Q: The target is a Roadblock/LAMTOR2 domain-containing protein from Methanomicrobia: MSEKECNLSLDELLKFDGVMAAGIFSPDGKLVEYKSKTEMPKVMAVMTAKFCGAVNMMFDALASAYTELYKMNWVPQNNWMYSGGDWIVMISGTRGVFVEKSKADIEKILKGLGMC

The starting antibody Fv is: VH: QVQLVESGGGVVRPGRSLRLSCAASGFYFFERGMNWVRQAPGKGLEWVAYISNNGFLKYYRDSVKGRFTISRDDSKNTLYLQMNSLRTEDTAVYYCARVKNVYSSIFSVFEVMDVWGLGTTVTVSS VL: DIVMTQSPLSLSVTPGEPASISCRSSQSVQTPGGNNLLDWYLQKPGHSPQLLIYLASNRFYGVPDRFSGSGSGTEYTLKISRVEAEDVGVYYCMQTLQVSLTFGQGTKLEIK

A model of the two together, with the target as the first chain:
């Protein structure tokens, strides 16, 4: 499997059909870096990063609860997507894209985000 | 270029403490979980501790629980191992190793150690 | 803890000949989904370890195709189709099914 199809730069992620924005956020929800094809306000990118961090924290809490309380061996994966209207927010770990639903190649984008 | 460099090793007597550091560069440190792995002189590899990328999950081998603490400071791109109540059996080269997610499918995620540091030597002797 | 047992512990090979290293686990390291959580590492003399094979059979980036892994459940094998001088070192299998990650004892590969 080629590493070039995996863990792509933000510029490379933006080359996928339908991807309009790509970003990196810290685990506590701070925007670290983002790039966009469109004039997306930075305030929107900052707010999205905070939301993504909060979602990841909730999944971490769930994994911890099942592991600690029920002796399940859950490891949080922090891979998720949210489909709203004609757009999808797709997250892998601390990286994500905003992509037009009708154009998205889900598998290729997930690989580019680091799912390889 | 991705690099991990350990420091803080030394020669100490049993019962004393050391703090190891692992300085990371060339990648977003906060995205990656980390491990400490040790190797006693002439012996094989032995896993010591794990910390997740956000620091929420920490796991230890049984022989070091209560004595060793793994931690990270993402603002300094540095991983730590605080080693208290050191014993002669803790004598080893200590490596830090970066976690990488690998996938067998979009729903099946696993962890490997893709980049290892150079190691720092800890000698515990009377 | 899951005990990983390697065989042989030492191997001396003429360059160009194949080599085979066995790793057995005290219990299955296969997930219900059929994934074998067994990785192979190589530690060359004077160096830190490097990843060779993950999930029993997948070569990591940059690993020559003369290396292959196979196995399932409790029995795993690393094969080198044609040993080269640069392959000298100690090979370790490691299970990642349980949080107490455990390595095999190591197999030292030498050139005759």
């Amino acid at each position: 499997m080629s590493e070039k199809e995996c863990n792509l730069s933000l510029d490379e992620l933006l080359k996928f059909d339908g991807v309009m924005a790509a970003g990196i956020f810290s685990p506590d929800g701070k925007l670290v870096e983002y790039k966009s094809k469109t004039e997306m306000p930075k305030v929107m990118a900052v707010m999205t990063a905070k939301f993504c961090g909060a979602v990841n924290m909730m999944f971490d809490a769930l994994a911890s609860a099942y592991t600690e309380l029920y002796k399940m061996n859950w490891v949080p994966q922090n891979n998720w997507m949210y489909s709203g209207g004609d757009w999808i927010v797709m997250i892998s770990g601390t990286r994500g894209v905003f992509v037009e639903k009708s154009k998205a190649d889900i598998e290729k984008i997930l690989k580019g985000l680091g799912m390889c | 270029q991705v690099q991990l460099v350990e420091s803080g090793g030394g020669v100490v007597r049993p019962g004393r403490s050391l703090r190891l550091s692992c300085a990371a560069s060339g990648f977003y440190f906060f995205e990656r979980g980390m491990n400490w792995v040790r190797q006693a002189p002439g012996k094989g590899l032995e896993w010591v501790a794990y910390i997740s990328n956000n620091g929420f999950l920490k796991y230890y081998r049984d022989s070091v629980k209560g004595r060793f603490t793994i931690s990270r400071d993402d603002s300094k791109n540095t991983l730590y191992l605080q080693m208290n109540s050191l014993r002669t059996e803790d004598t080893a080269v200590y490596y830090c190793a970066r976690v990488k997610n690998v996938y067998s499918s979009i729903f099946s995620v696993f962890e490997v150690m893709d980049v290892w540091g150079l190691g720092t030597t800890v000698t515990v002797s009377s | 803890d899951i005990v990983m047992t390697q065989s042989p512990l030492s191997l001396s090979v003429t360059p160009g000949e194949p080599a085979s290293i066995s790793c057995r686990s005290s219990q299955s390291v296969q997930t219900p989904g059929g994934n074998n959580l067994l990785d192979w590492y190589l530690q060359k003399p004077g160096h830190s370890p490097q990843l060779l094979i993950y999930l029993a059979s997948n070569r990591f980036y940059g690993v020559p195709d003369r290396f292959s892994g196979s196995g399932s459940g409790t029995e795993y094998t690393l094969k080198i189709s044609r040993v080269e001088a640069e392959d000298v070192g100690v090979y370790y299998c490691m299970q990642t099914l349980q949080v107490s990650l455990t390595f095999g004892q190591g197999t030292k590969l030498e050139i005759k």

A: All structures and binding outcomes here are computed, not measured.

Q: Numbering each chain sequentially, with H: and L: for the antibody and no prefix for the target, what does H:F30L + H:V109L + L:L97K do?

A: H:F30 rests against I24, S26, P27, V32 and T94, H:V109 meets Q77, and L:L97 grazes N73. The mutant is predicted to bind worse. It has no reliable pose, so blaming the lost phenyl ring is only an inference.

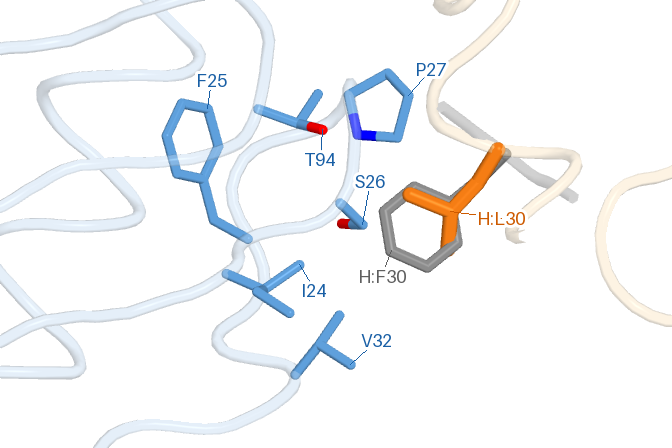
H:F30L is shown near I24, P27 and V32, with the old side chain gray, the new one orange and target residues blue. These views use one predicted model apiece and draw its polar contacts as dashes; the text counts only contacts that most of the models share.

Q: What about H:N53H + H:Y103R + L:Y54G?

A: H:N53 brushes P27 and T94, H:Y103 lies on G114, M115 and C116, and framework residue L:Y54 has no steady contact. Predicted affinity falls. The new contacts are uncertain, but arginine may suit that uncharged tail poorly.

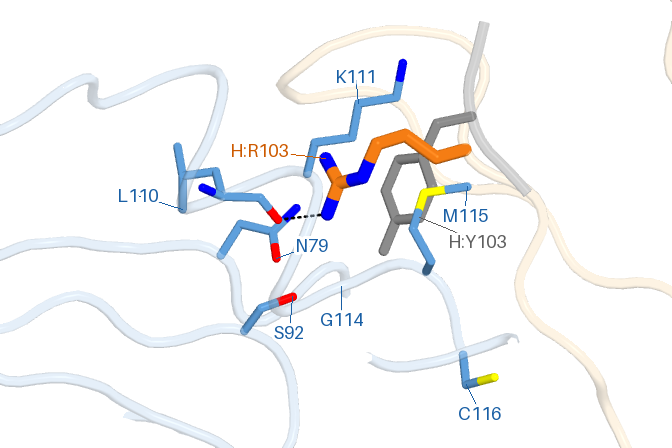
H:Y103R is shown with G114, M115 and C116.

Q: And H:N54D + H:Y103K?

A: H:N54 touches P27 and hydrogen-bonds to D60, while H:Y103 covers the target's tail. The calculation disfavors the pair. No dependable structure emerges, though aspartate could plausibly repel D60.

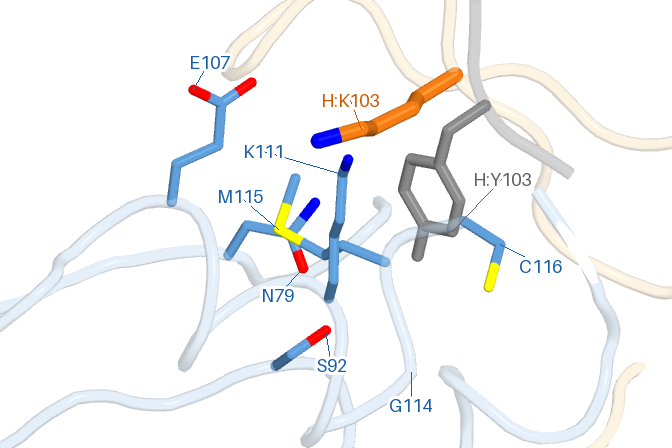
H:Y103K is shown with G114, M115 and C116.

Q: How does H:Y28V + H:Y59Q fare?

A: H:Y28 contacts I24 and hydrogen-bonds to E33, and H:Y59 skims T67. These mutations are expected to hurt. The pose is unresolved, but valine has no hydroxyl to offer E33, which may matter.

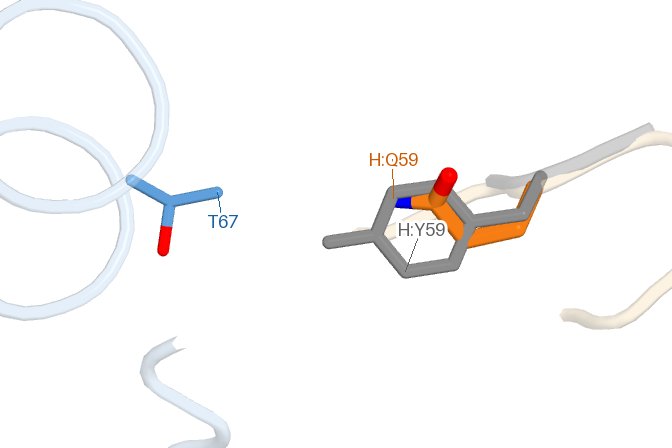
H:Y59Q, overlaid on the earlier design's pose, is shown with T67.

Q: What happens with H:F56V + H:V102E?

A: H:F56 leans on D60, and H:V102 just reaches C116. By the model, this mutant is less likely to bind. Lost ring surface or added charge could be responsible, but there is no trustworthy pose to tell.

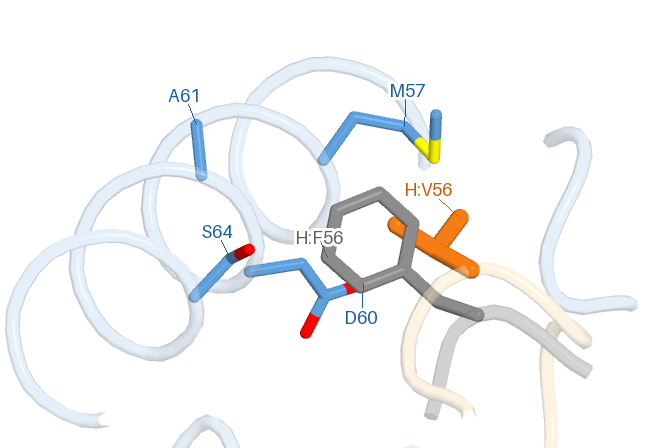
H:F56V is shown with M57, D60, A61 and S64.

Q: And with H:E31S + H:Y103I?

A: H:E31 forms a salt bridge with R95 and a hydrogen bond to T94, and H:Y103 sits on the tail. Predicted affinity falls, leaving the starting design as the baseline. The geometry is uncertain, but serine cannot form that salt bridge, a likely cost.

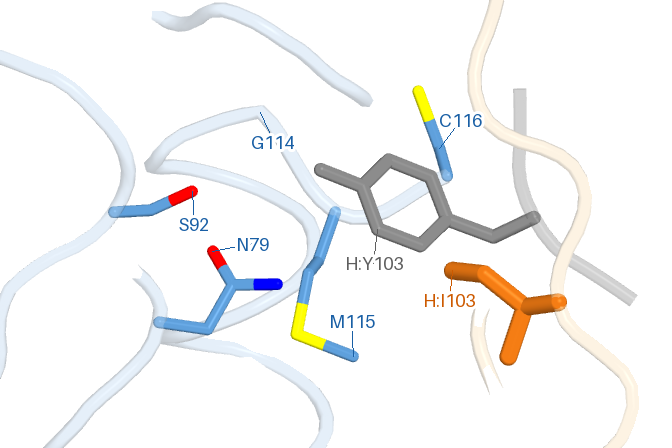
H:Y103I is shown with G114, M115 and C116.

Q: What does H:N54S + L:V99A do?

A: H:N54 contacts P27 and D60, and L:V99 grazes N73. This mutant is predicted to bind better and becomes the baseline. H:S54 keeps the P27 contact and the D60 hydrogen bond, L:A99 lightly touches T67, K71, M72 and N73, and H:L57 now meets D60. Smaller side chains may let the loops settle closer, though neither mutation can be credited alone.

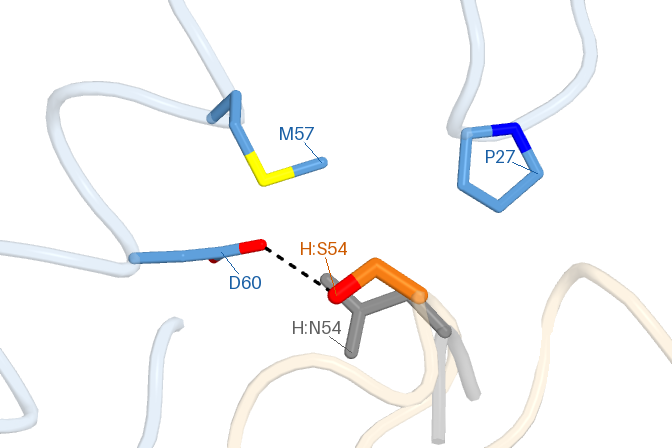
H:N54S is shown with P27, M57 and D60.

Q: How about H:N53D + H:D114E + L:Y61W?

A: H:N53 brushes P27 and T94, H:D114 lies near the like-charged E3, and L:Y61 contacts M1 and S2. The set is disfavored by the calculation. H:D53 puts a negative charge near D60, H:E114 has no steady contact, L:W61 meets S2 and E3, and H:Y103 gains N79. Repulsion from D60 may outweigh any relief at E3.

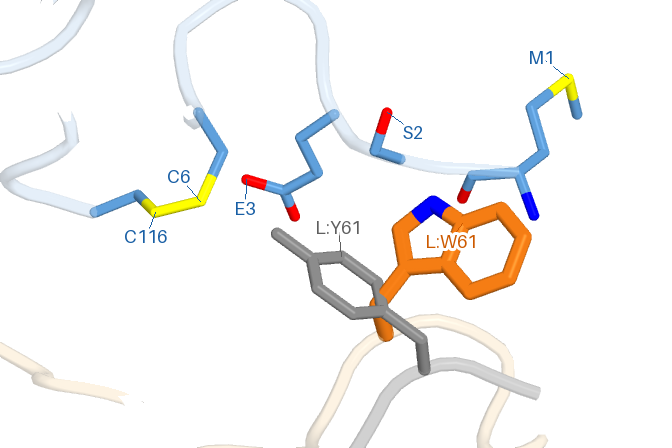
L:Y61W is shown with M1, S2 and E3.

Q: What about L:T96S alone?

A: L:T96, in CDR-L3, makes a backbone hydrogen bond with N73. The mutation is expected to help, and it joins the baseline. Serine only grazes N73, and H:Y59 loses a hydrogen bond to T67, so the contacts do not explain the gain.

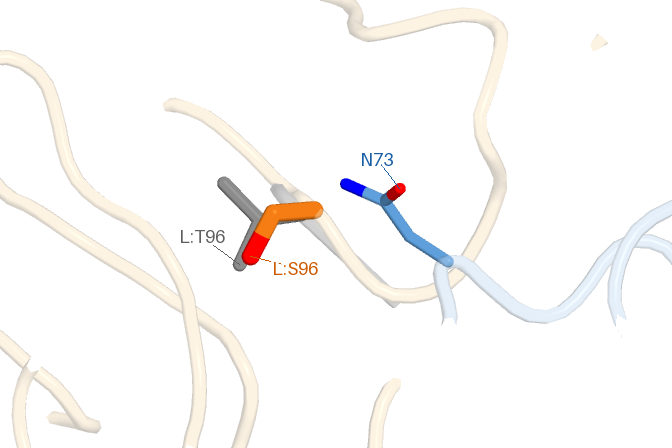
L:T96S is shown with N73.

Q: And H:L57R + H:Y103V + H:S105M?

A: H:L57 lies against D60, A63, S64 and P76, H:Y103 contacts G114 and M115, and H:S105 skims M115. The mutant is predicted to bind worse. H:R57 keeps those neighbors and forms a salt bridge with D60, H:V103 shifts to C116, and H:M105 still only skims M115. H:F107 replaces H:I106 against M115, H:V109 gains a backbone hydrogen bond to Q77, and H:S54 leaves P27. Losing the tyrosine may cost more than the bridge supplies.

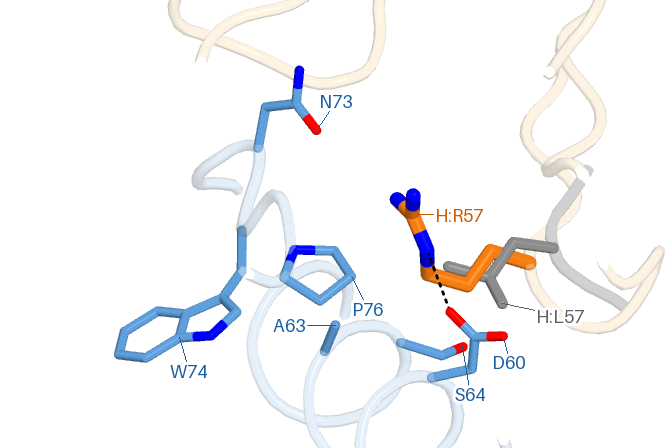
H:L57R is shown with D60, A63, S64 and P76.

Q: What does H:Y103V do by itself?

A: It removes the CDR-H3 ring lying on G114 and M115. Predicted affinity falls sharply. Valine touches M115 and C116, but H:I106 loses M115, and contacts gained by H:F30, H:Y59 and H:V109 apparently cannot compensate. A short, branched side chain probably covers the tail less well than a broad ring.

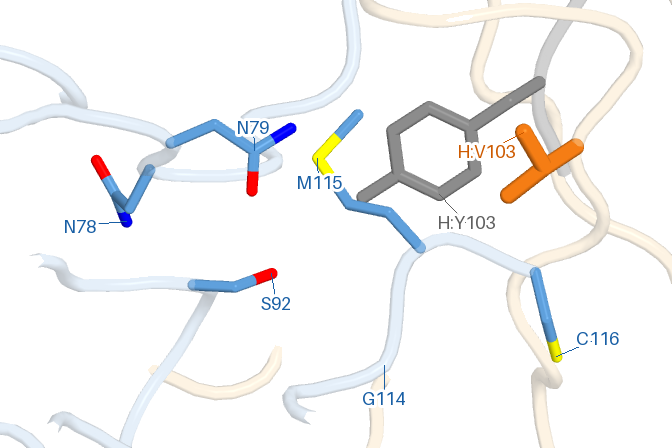
H:Y103V is shown with G114, M115 and C116.

Q: How does H:S54T + H:F56Y compare?

A: H:S54 touches P27 and hydrogen-bonds to D60, and H:F56 rests on M57. The calculation strongly disfavors this pair. H:T54 keeps serine's contacts and presses against D60, while H:Y56 trades M57 for D60 and A61. The extra methyl and hydroxyl may crowd this helix, but their effects cannot be separated.

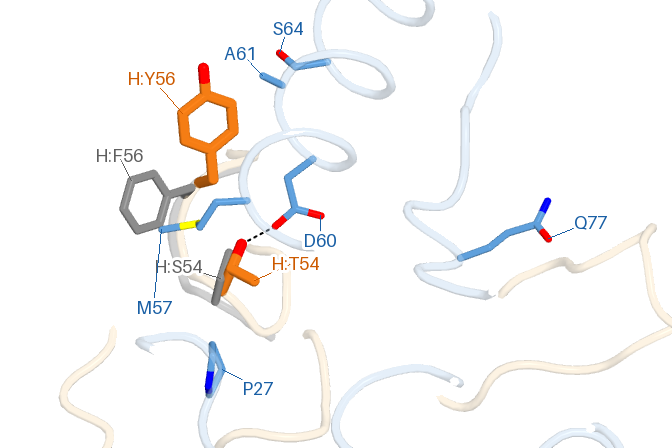
H:S54T + H:F56Y is shown with P27, M57, D60 and A61.

Q: And H:F30Y?

A: H:F30, in CDR-H1, nestles among I24, S26, P27 and V32. By the model, the mutant is far less likely to bind. No reliable pose shows why, but this largely nonpolar patch may have neither room nor a partner for a hydroxyl.

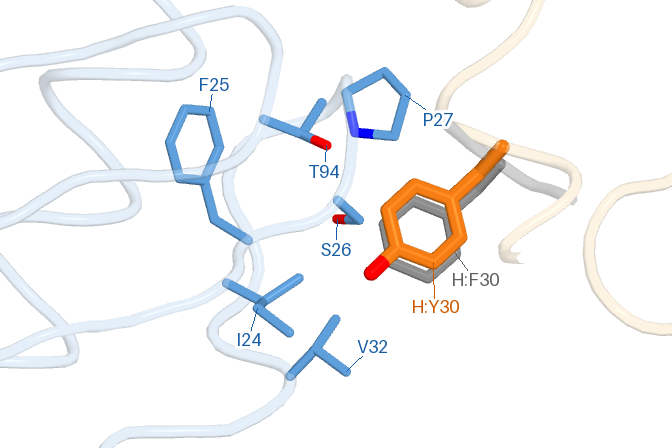
H:F30Y is shown with I24, S26, P27 and V32.

Q: What about H:L57R + H:R98Y + L:Q98Y?

A: H:L57 contacts D60, A63, S64 and P76, H:R98 forms a salt bridge with E3, and L:Q98 touches K71. Predicted affinity rises, making this the baseline. H:R57 pairs with D60 while keeping its other neighbors, L:Y98 spans K71 and M72, and H:Y98 has no steady contact. H:Y103 gains a hydrogen bond to N78, L:Y61 meets E3, and H:S54 leaves P27. The new bridge and wider aromatic contact may outweigh the lost bridge, though no mutation is isolated.

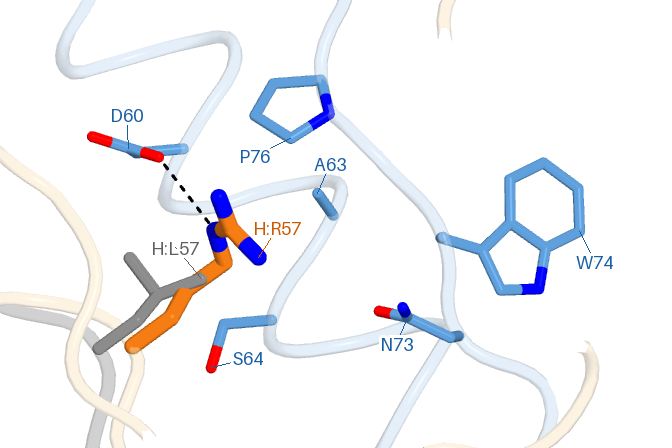
H:L57R is shown with D60, A63, S64 and P76.

Q: What comes of H:F30N + H:N53G + H:R57K?

A: H:F30 covers I24 through P27 plus V32, H:N53 brushes P27, D60 and T94, and H:R57 pairs with D60. These mutations are expected to hurt badly. H:N30 keeps only P27, H:G53 has no steady contact, and H:K57 gives up D60 for hydrogen bonds to T67, N73 and the W74 backbone. H:S52 picks up D60, but H:Y28 loses I24 and E33, and H:K65 nears the like-charged K71. A loosened CDR-H1 and the missing salt bridge probably both contribute.

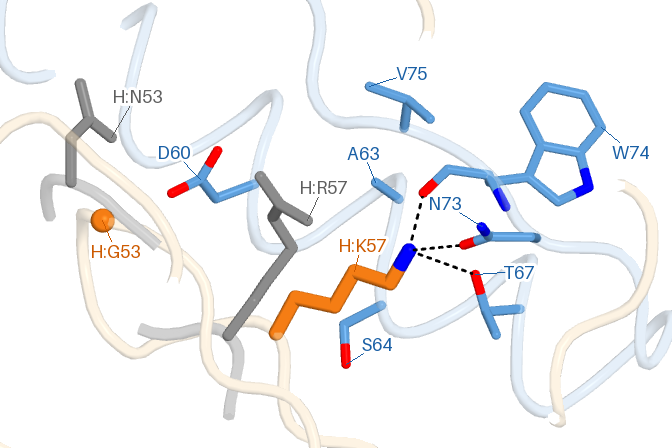
H:R57K + H:N53G is shown with D60, T67, N73 and W74.

Q: And H:F30I + H:F56I + L:Y61W?

A: H:F30 occupies the same patch, H:F56 lies along M57, D60, A61 and S64, and L:Y61 meets E3. The mutant is predicted to bind worse. H:I30 retains just S26 and P27, H:I56 just M57 and D60, and L:W61 moves to M1 and E5. Isoleucine is hydrophobic but seems unable to match a ring's reach.

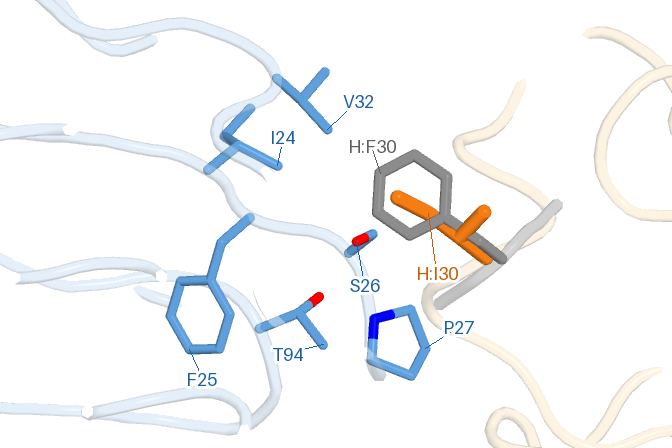
H:F30I is shown with I24, S26, P27 and V32.

Q: How does H:F56Y + H:R57Q + H:I106F fare?

A: H:F56 lines the helix from M57 to S64, H:R57 pairs with D60, and H:I106 touches M115 and makes a backbone hydrogen bond with N79. Predicted affinity falls steeply. H:Y56 loses M57, H:Q57 keeps only S64 and P76, and H:F106 contacts E107, L110 and M115 without the N79 bond. The added bulk probably cannot repay the lost polar interactions.

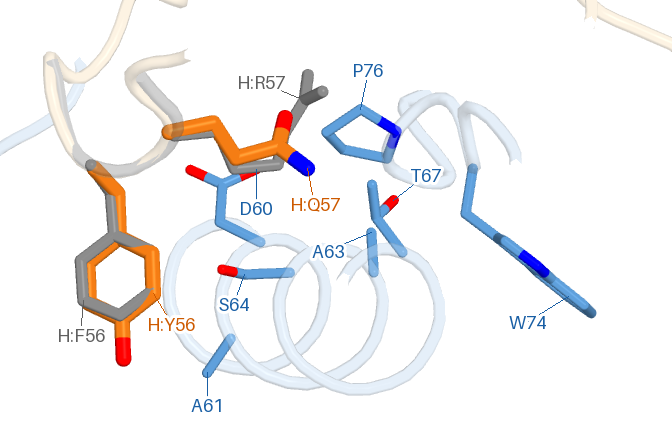
H:R57Q + H:F56Y is shown with D60, A61, S64 and P76.

Q: Which design ranks best overall?

A: The one carrying H:N54S + H:L57R + H:R98Y + L:T96S + L:Q98Y + L:V99A. It is predicted to bind far better than the start, with a confidently modelled interface: VH: QVQLVESGGGVVRPGRSLRLSCAASGFYFFERGMNWVRQAPGKGLEWVAYISNSGFRKYYRDSVKGRFTISRDDSKNTLYLQMNSLRTEDTAVYYCAYVKNVYSSIFSVFEVMDVWGLGTTVTVSS VL: DIVMTQSPLSLSVTPGEPASISCRSSQSVQTPGGNNLLDWYLQKPGHSPQLLIYLASNRFYGVPDRFSGSGSGTEYTLKISRVEAEDVGVYYCMQSLYASLTFGQGTKLEIK

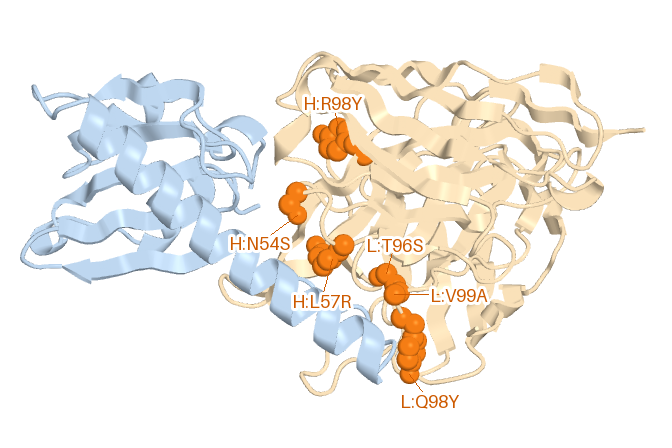
The final complex is shown with the target pale blue, the binder pale orange and side chains that differ from the start as orange spheres.

Q: What does this target want from a binder?

A: The predictions favor aromatic anchors, most clearly H:F30 on the patch around I24, P27 and V32, and H:Y103 on the tail at M115 and C116, supported by H:I106. Along the D60 helix, they favor a small hydrogen-bonding H:S54, a nonpolar H:F56 ring and a positive H:R57, though that evidence comes from combined mutations. H:Y28 and H:E31 supply polar partners for E33 and R95. In the light chain, small L:S96 and L:A99 accompany an aromatic L:Y98, with L:L97 and L:A99 bonding backbone to backbone with N73 and K71.

The calculations argue against adding a hydroxyl at H:F30 or shrinking H:Y103. More tentatively, they disfavor replacing H:F56, giving up the H:R57 salt bridge and placing acidic side chains beside D60.